The target, a bacterial reverse transcriptase domain-containing protein, had this sequence: MQEVGVPQGSPLSPLYSNIYLNVIDQVWHKRGYPEKLGATLHRYCDDAILVCKKSAEPVLEAFAFLAERIGLTLNREKTRITKLSDGFDFIGFNFVKRKSPKSGKKVIYTFPAKHAQKAIRNSLKFLTSRRAPVSPKEYVELVKPVVMGWVNYFRHANASDAFRGLQRFINIRFRRYLIRRSRGRGFGWKKFPNGKLYAMGIVYIGSGMIEYPTKLAHD

The starting design, a minibinder of 87 residues, had this one: MDEELLEKYRKEGEKILKAYDDLKAKGFADEEASDEFEKAYSDFFDKVYEDFGLEDDDLEDAIDDGDDPDEALMELIRKVLDGEFAQ

The predicted pose of the binder on its target:
Amino acid sequence: MQEVGVPQGSPLSPLYSNIYLNVIDQVWHKRGYPEKLGATLHRYCDDAILVCKKSAEPVLEAFAFLAERIGLTLNREKTRITKLSDGFDFIGFNFVKRKSPKSGKKVIYTFPAKHAQKAIRNSLKFLTSRRAPVSPKEYVELVKPVVMGWVNYFRHANASDAFRGLQRFINIRFRRYLIRRSRGRGFGWKKFPNGKLYAMGIVYIGSGMIEYPTKLAHD
Amino acid sequence: MDEELLEKYRKEGEKILKAYDDLKAKGFADEEASDEFEKAYSDFFDKVYEDFGLEDDDLEDAIDDGDDPDEALMELIRKVLDGEFAQ
Repeated sequence: MQEVGVPQGSPLSPLYSNIYLNVIDQVWHKRGYPEKLGATLHRYCDDAILVCKKSAEPVLEAFAFLAERIGLTLNREKTRITKLSDGFDFIGFNFVKRKSPKSGKKVIYTFPAKHAQKAIRNSLKFLTSRRAPVSPKEYVELVKPVVMGWVNYFRHANASDAFRGLQRFINIRFRRYLIRRSRGRGFGWKKFPNGKLYAMGIVYIGSGMIEYPTKLAHD
Repeated sequence: MDEELLEKYRKEGEKILKAYDDLKAKGFADEEASDEFEKAYSDFFDKVYEDFGLEDDDLEDAIDDGDDPDEALMELIRKVLDGEFAQ
């Protein structure tokens, strides 16, 4: 459970994030709870999920008991028992089992979570509005690493709609910035169509197809 | 606001909404249709700034608050066609 793995021929394994050791992970395993309860603990920082083959209630009770014994208390407002068909958020992803429109079979989708999509938009808004960059070059240099980091994090997800939406948001806000600098009004498409924005250096996400780990973001 | 002008914007707005639905149904794979759609709504909003009193913040607030910027823009078109900005 120390890294996210993607089996060949499937989009993503939703349950295999990098998890660093702590006491409760070790005790859960040492007590044999994966075997006894049919449940696997996955933890990343302060977030955790328990994946259950059977009823989740006994598993939650066992986890709460272990947490209490080491001085931790479950946050009941953040603790939920969820069927995969209802979907759940974990580490910025929304995991949901739904019927594929193309195959008709039930598959697990991994979307960028709605709160993660809103968070990147808020971050970009903050970067570019309170102390507006003095030049378009400075603007695009501020935005690029934030967007590239977000896109890389979600690049193996079912993210094409999220990437399209993020690109739209970026282009509209940059276009508005350029129009305001020229003391203009309106949407500004005629003066600054998308191709011109890209020629000025605003980040282009595309379909979200980015090669596996390379040094592209370093240049 | 002239009723003939309002009806013109309704027709234009409804065409944009239909183009979005058609584009979405194709998974946004048609680049030419996507460019035409984006040009069309951009031209629409530029006209609306002048005729309907749409403010700069209305556009940005819509895309900031929505779950999907394209859906937020389409909802803003619907509000314009419903007369929410006609002054």

The site combined an arginine-rich helical surface, including Arg168, Ile172 and Arg176, with a loop carrying Gly186, Phe187 and Trp189. The binder faced it mainly with its second, third and fourth helices. Below, residues numbered above 100 belong to the target and all others to the binder. Every structure and outcome came from computation rather than experiment.

The first mutant carried valine in place of both Tyr49 and Ile63, and predicted binding went up. Position 49, in helix 2, shifted its contact from Gly186 to Arg185. Position 63, in helix 3, kept Ile172 and traded Phe169 for Phe187. Smaller side chains may have let the binder settle against the loop, though neither replacement could be credited alone. This became the best design so far.

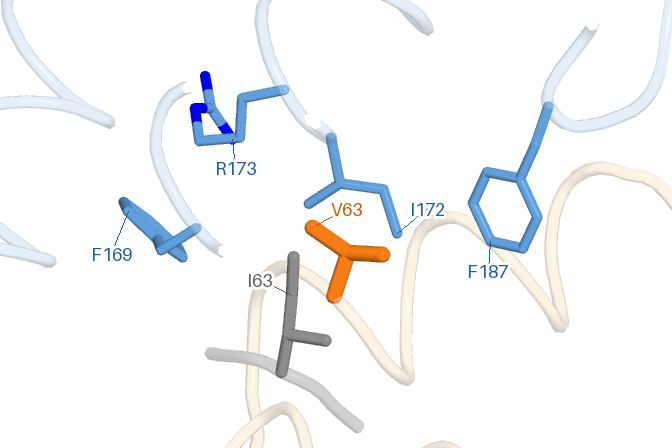
Valine in place of Ile63 near Phe169, Ile172 and Phe187, with the old side chain gray, the new one orange and target residues blue. Here and below, any dashes link polar atoms that lie close in one sampled model; the text counts only contacts that most of the models share.

A mutant with asparagine in place of Leu59 and Asp70, and glutamine in place of Asp68, was predicted to be a far weaker binder. Leu59 had rested on Gly186 and Phe187, Asp70 had formed a salt bridge with Arg168, and Asp68 had no stable partner. The mutant could not be placed reliably on the target, perhaps because it had given up both hydrophobic packing and a charge pair.

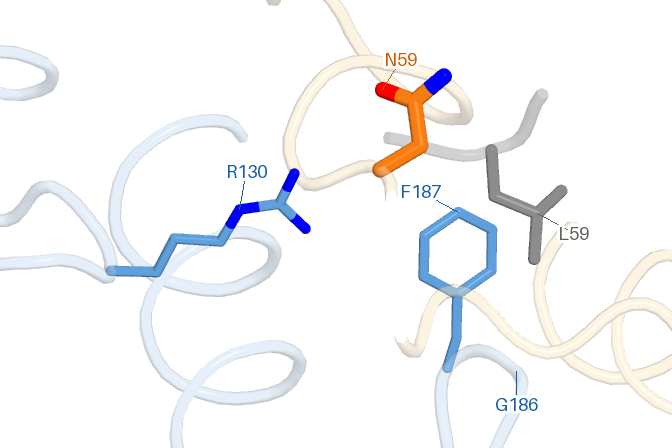
Asparagine in place of Leu59, laid onto the earlier pose, near Arg130, Gly186 and Phe187.

With arginine in place of Lys39, predicted binding was maintained. Both long, positive side chains lay against Trp189, so the same job was apparently done either way. Lysine stayed.

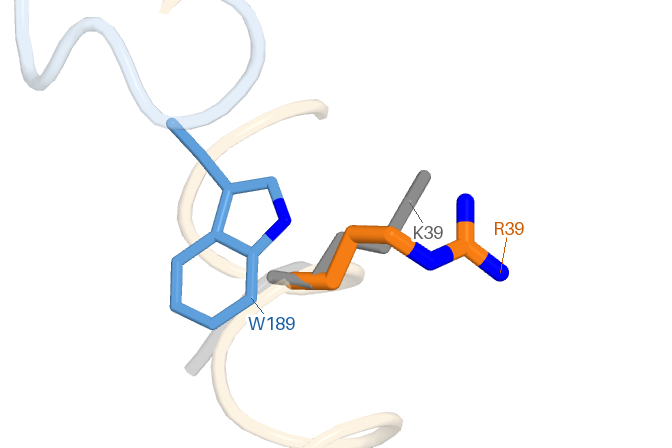
Arginine in place of Lys39, beside Trp189.

With aspartate in place of Ser42 and phenylalanine in place of Val63, the modelled binder held the target far less tightly. Both positions lost Phe187: Asp42 lay against Trp189 instead, and Phe63 kept only Ile172. A charge beside the target's ring, excess bulk at position 63, or both could have been responsible.

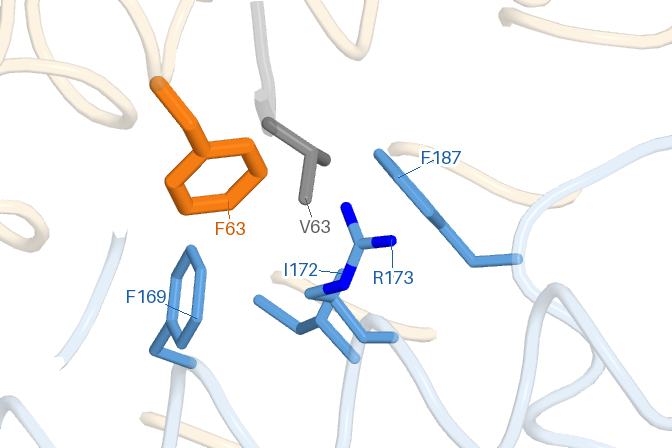
Phenylalanine in place of Val63, near Phe169, Ile172 and Phe187.

Putting glutamine in place of Tyr41 brought a decline in predicted binding. The tyrosine, on helix 2, had spanned Ile172 and Phe187, whereas glutamine touched only Phe187. A flexible, polar side chain probably covered this hydrophobic patch less well than a ring.

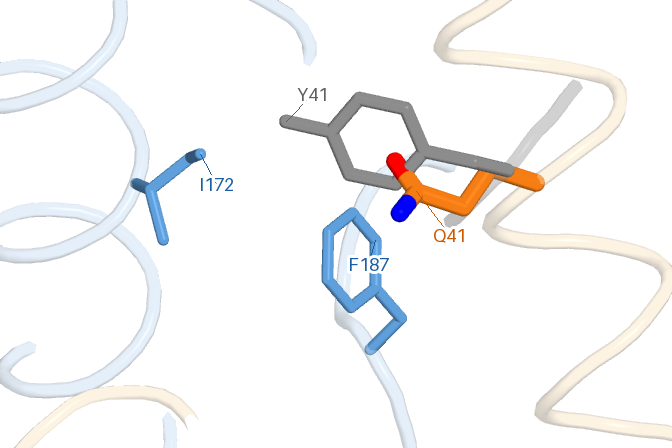
Glutamine in place of Tyr41, near Ile172 and Phe187.

Glutamate in place of Asp35 left predicted affinity flat. The longer acid exchanged a hydrogen bond to Asn194 for contact with Trp189, seemingly an even trade, and was not kept.

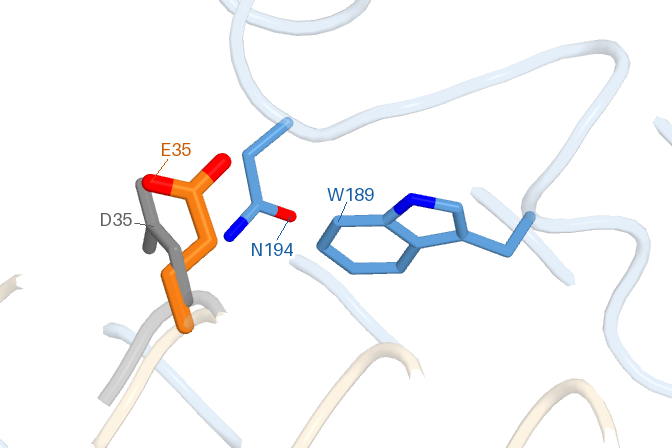
Glutamate in place of Asp35, near Trp189 and Asn194.

The mutant with leucine in place of Tyr41 was computed to be much the weaker binder. Leucine held neither Ile172 nor Phe187, and hydrogen bonds from Glu31 and Asp35 also disappeared. Together with the glutamine result, this suggested that the position needed the reach and flat face of a ring, and that hydrophobicity alone was insufficient.

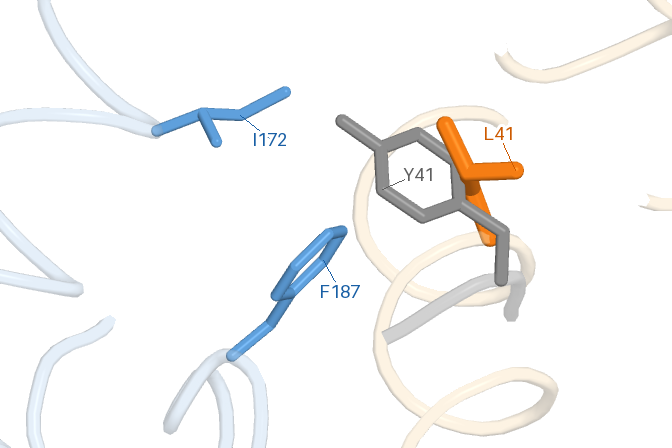
Leucine in place of Tyr41, near Ile172 and Phe187.

With aspartate in place of Glu60, predicted binding was enhanced. This helix 3 acid kept its salt bridges to Arg176 and Arg180 and added one to Arg130, which neighbouring Asp61 now paired with too. The shorter side chain may have held its charge in a better spot among the arginines. The mutant became the best design so far.

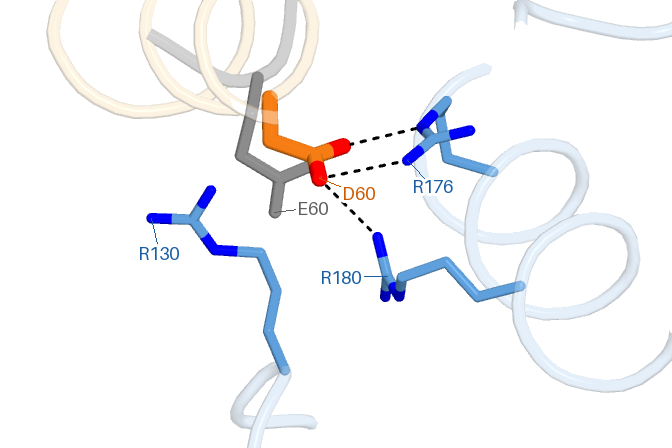
Aspartate in place of Glu60, among Arg130, Arg176 and Arg180.

With glutamate in place of Asp35 on this new background, the binder was expected to hold just as tightly. Aspartate here already touched Trp189, and glutamate kept that contact while losing Asn194. That hydrogen bond seemed to matter little, and aspartate stayed.

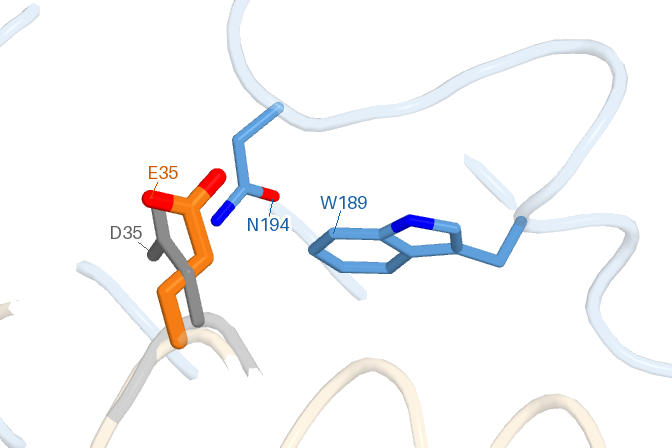
Glutamate in place of Asp35, beside Trp189 and Asn194.

The next replacement was leucine in place of Phe45, and the predicted outcome was a decline. Phe45 had reached from helix 2 to Phe187, but leucine made no lasting target contact, and Tyr41 also lost Ile172. The aromatic ring probably supplied packing that the smaller side chain could not.

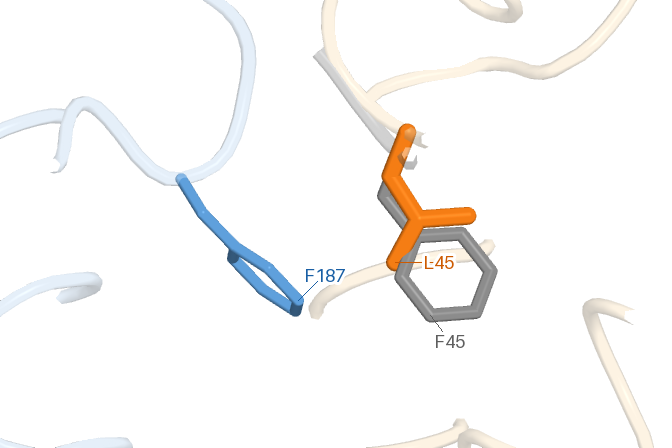
Leucine in place of Phe45, near Phe187.

Phenylalanine in place of Leu73 sent predicted affinity down. The ring, on helix 4, kept Phe187 and added Ile172, but Asp35 and Glu38 both lost their hydrogen bonds to Asn194. The extra bulk may have nudged helix 2 out of position, so an added contact was no guarantee of a better fit.

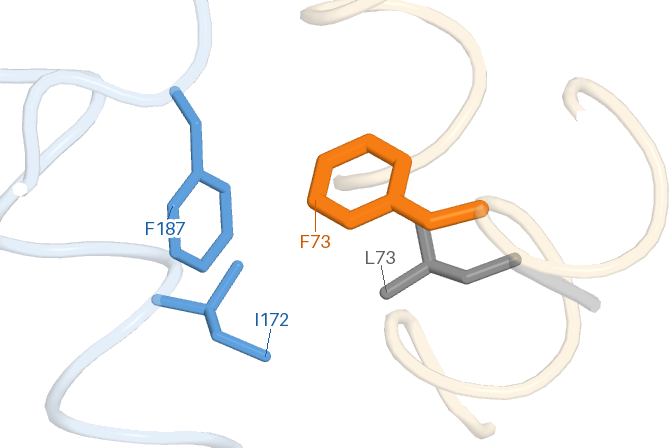
Phenylalanine in place of Leu73, near Ile172 and Phe187.

A mutant combining phenylalanine in place of Ala29, serine in place of Asp60 and glycine in place of Leu73 was far weaker in the prediction. Phe29, in a loop, only grazed the target, as alanine had. Ser60 reduced three salt bridges to a hydrogen bond with Arg176, and Gly73 lost Phe187. Either loss could have been costly, and glycine also tends to destabilize helices.

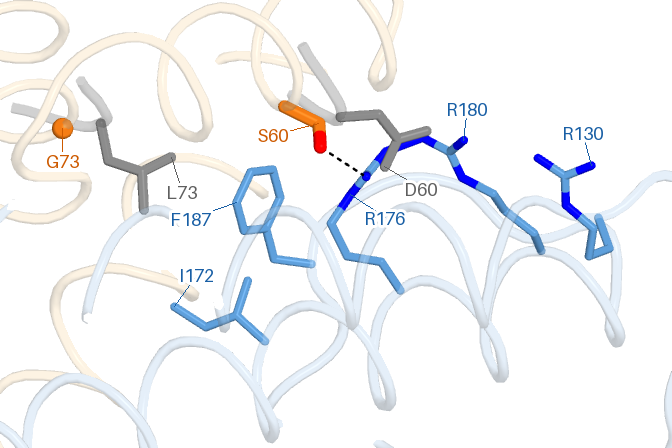
Serine in place of Asp60 and glycine in place of Leu73, near Arg130, Arg176, Arg180 and Phe187.

With glutamine in place of Glu31, computed binding held steady. The hydrogen bond to Tyr204 vanished, suggesting that this contact from helix 2 contributed little. The replacement was not carried forward.

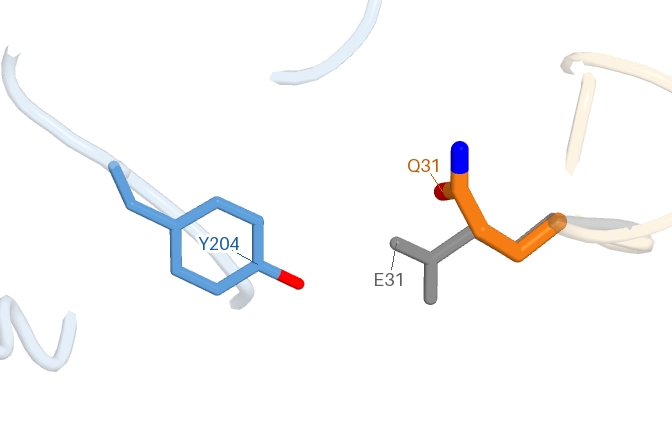
Glutamine in place of Glu31, near Tyr204.

With arginine in place of Glu38 and alanine in place of Tyr41, the binder was predicted to hold less tightly. Arg38 gave up Trp189 and Asn194 and brought a positive charge close to Arg168, while Ala41 reached neither Ile172 nor Phe187. Both changes looked unfavorable, though the contacts did not explain why the pair cost less than leucine at position 41 had.

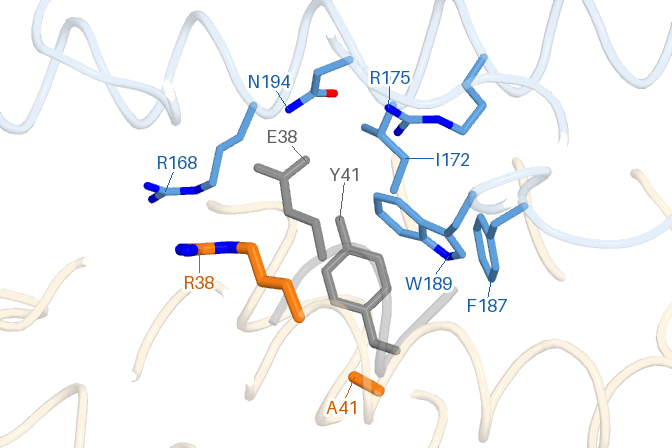
Arginine in place of Glu38 and alanine in place of Tyr41, near Arg168, Ile172, Phe187 and Trp189.

Introducing arginine in place of Asp46 caused a large decline in predicted binding. The aspartate, on helix 2, had touched Gly186 and hydrogen-bonded to the backbone of Phe187 and Gly188. Arginine made no stable contact. A short carboxylate suits backbone NH groups, whereas arginine's side chain cannot accept their hydrogen bonds and was probably unwelcome on so positive a surface.

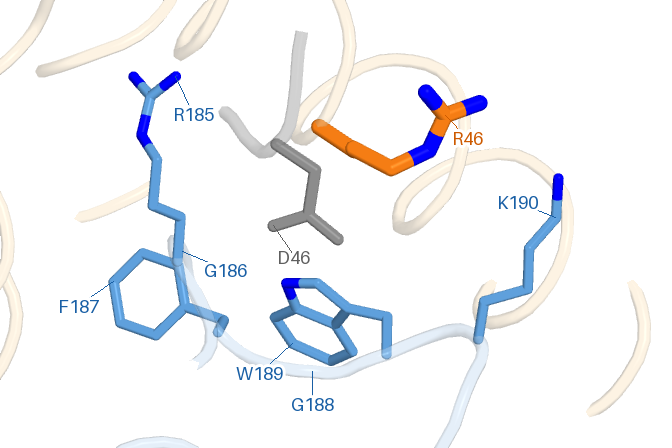
Arginine in place of Asp46, beside the loop from Arg185 to Lys190.

With tyrosine in place of Phe52, asparagine in place of Asp65 and valine in place of Pro69, predicted affinity rose. Positions 52 and 65 had no consistent target contact before or after. Position 69, in helix 4, kept Phe169 and moved from Arg121 to Arg168, which also gained hydrogen bonds from Ser34 and a salt bridge from Glu38. Tighter organization around Arg168 was a plausible cause, but valine was never tested alone. All three replacements entered the best design so far.

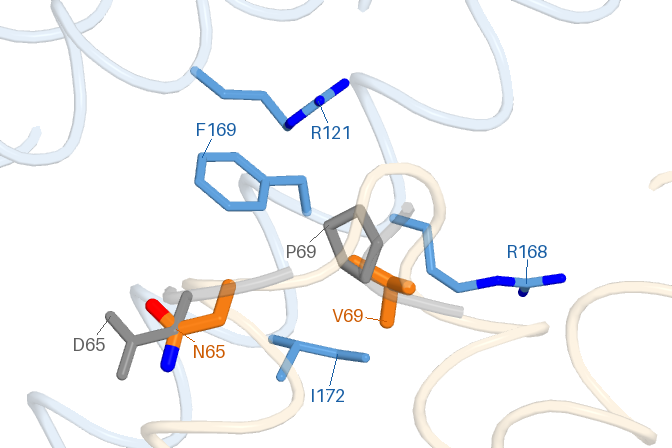
Valine in place of Pro69 and asparagine in place of Asp65, near Arg121, Arg168 and Phe169.

A mutant with leucine in place of Ala29, alanine in place of Val49 and tyrosine in place of Leu59 was modelled as a far weaker binder. Position 29 remained off the interface. Ala49 only brushed Arg185, losing valine's packing and backbone hydrogen bond there. Tyr59 kept Phe187 but left Gly186 for Ile172 and Arg176. Too little bulk at one position and too much at the other may have unseated the target's loop.

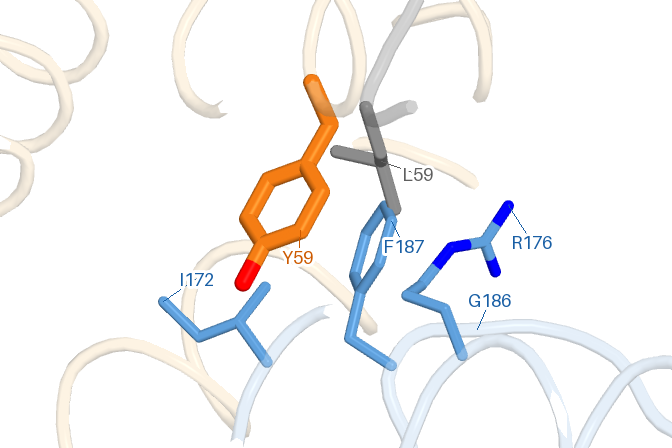
Tyrosine in place of Leu59, near Ile172, Arg176, Gly186 and Phe187.

With phenylalanine in place of Lys39 and glutamine in place of Leu59, predicted binding was greatly reduced. The binder adopted a different pose, in which Phe39 left Trp189 for a patch including Arg121, Lys125 and Phe169, and Gln59 merely skimmed Tyr212. Every mutant lacking Leu59 had fared much worse, which pointed to leucine as an anchor, although each carried other replacements too.

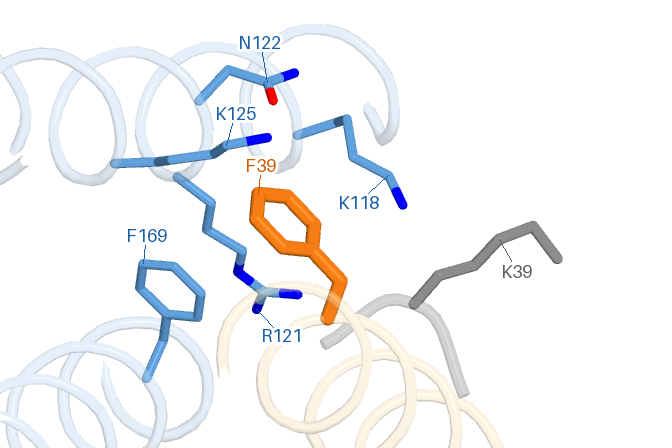
Phenylalanine in place of Lys39, with the old binder laid onto the new pose, near Arg121, Lys125 and Phe169.

The best design overall therefore carried Val49, Tyr52, Asp60, Val63, Asn65 and Val69. It was predicted to bind far better than the starting design, with a confidently modelled interface. Its sequence was: MDEELLEKYRKEGEKILKAYDDLKAKGFADEEASDEFEKAYSDFFDKVVEDYGLEDDDLDDAVDNGDDVDEALMELIRKVLDGEFAQ

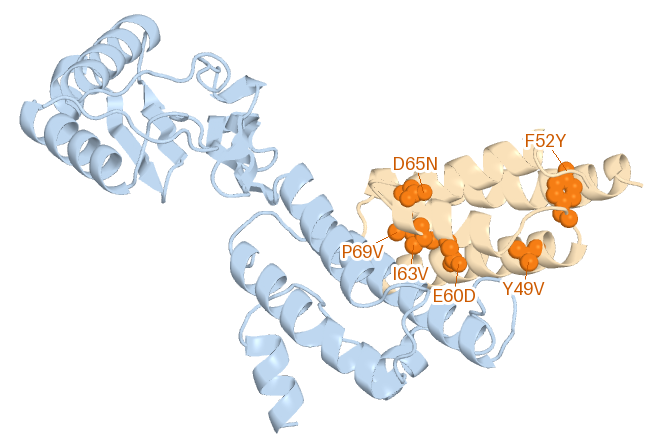
The final complex, with the target pale blue, the binder pale orange and side chains that differ from the start as orange spheres.

For this target, the predictions favor a closely fitted hydrophobic centre over Ile172 and Phe187: aromatic rings at binder positions 41 and 45, and leucine at 73. On the evidence of combined replacements, they also favor leucine at 59, serine at 42 and valine at 49, 63 and 69. Around that centre they favor acids, especially aspartate at 46 for the loop backbone and at 60 for Arg130, Arg176 and Arg180, and probably acids at 38 and 70 for Arg168. Positions 31, 35 and 39 tolerated conservative replacements. The predictions argue against positive charge facing the arginines or the loop backbone, polar side chains on the hydrophobic patch, and either shrinking the central rings or crowding them with new ones.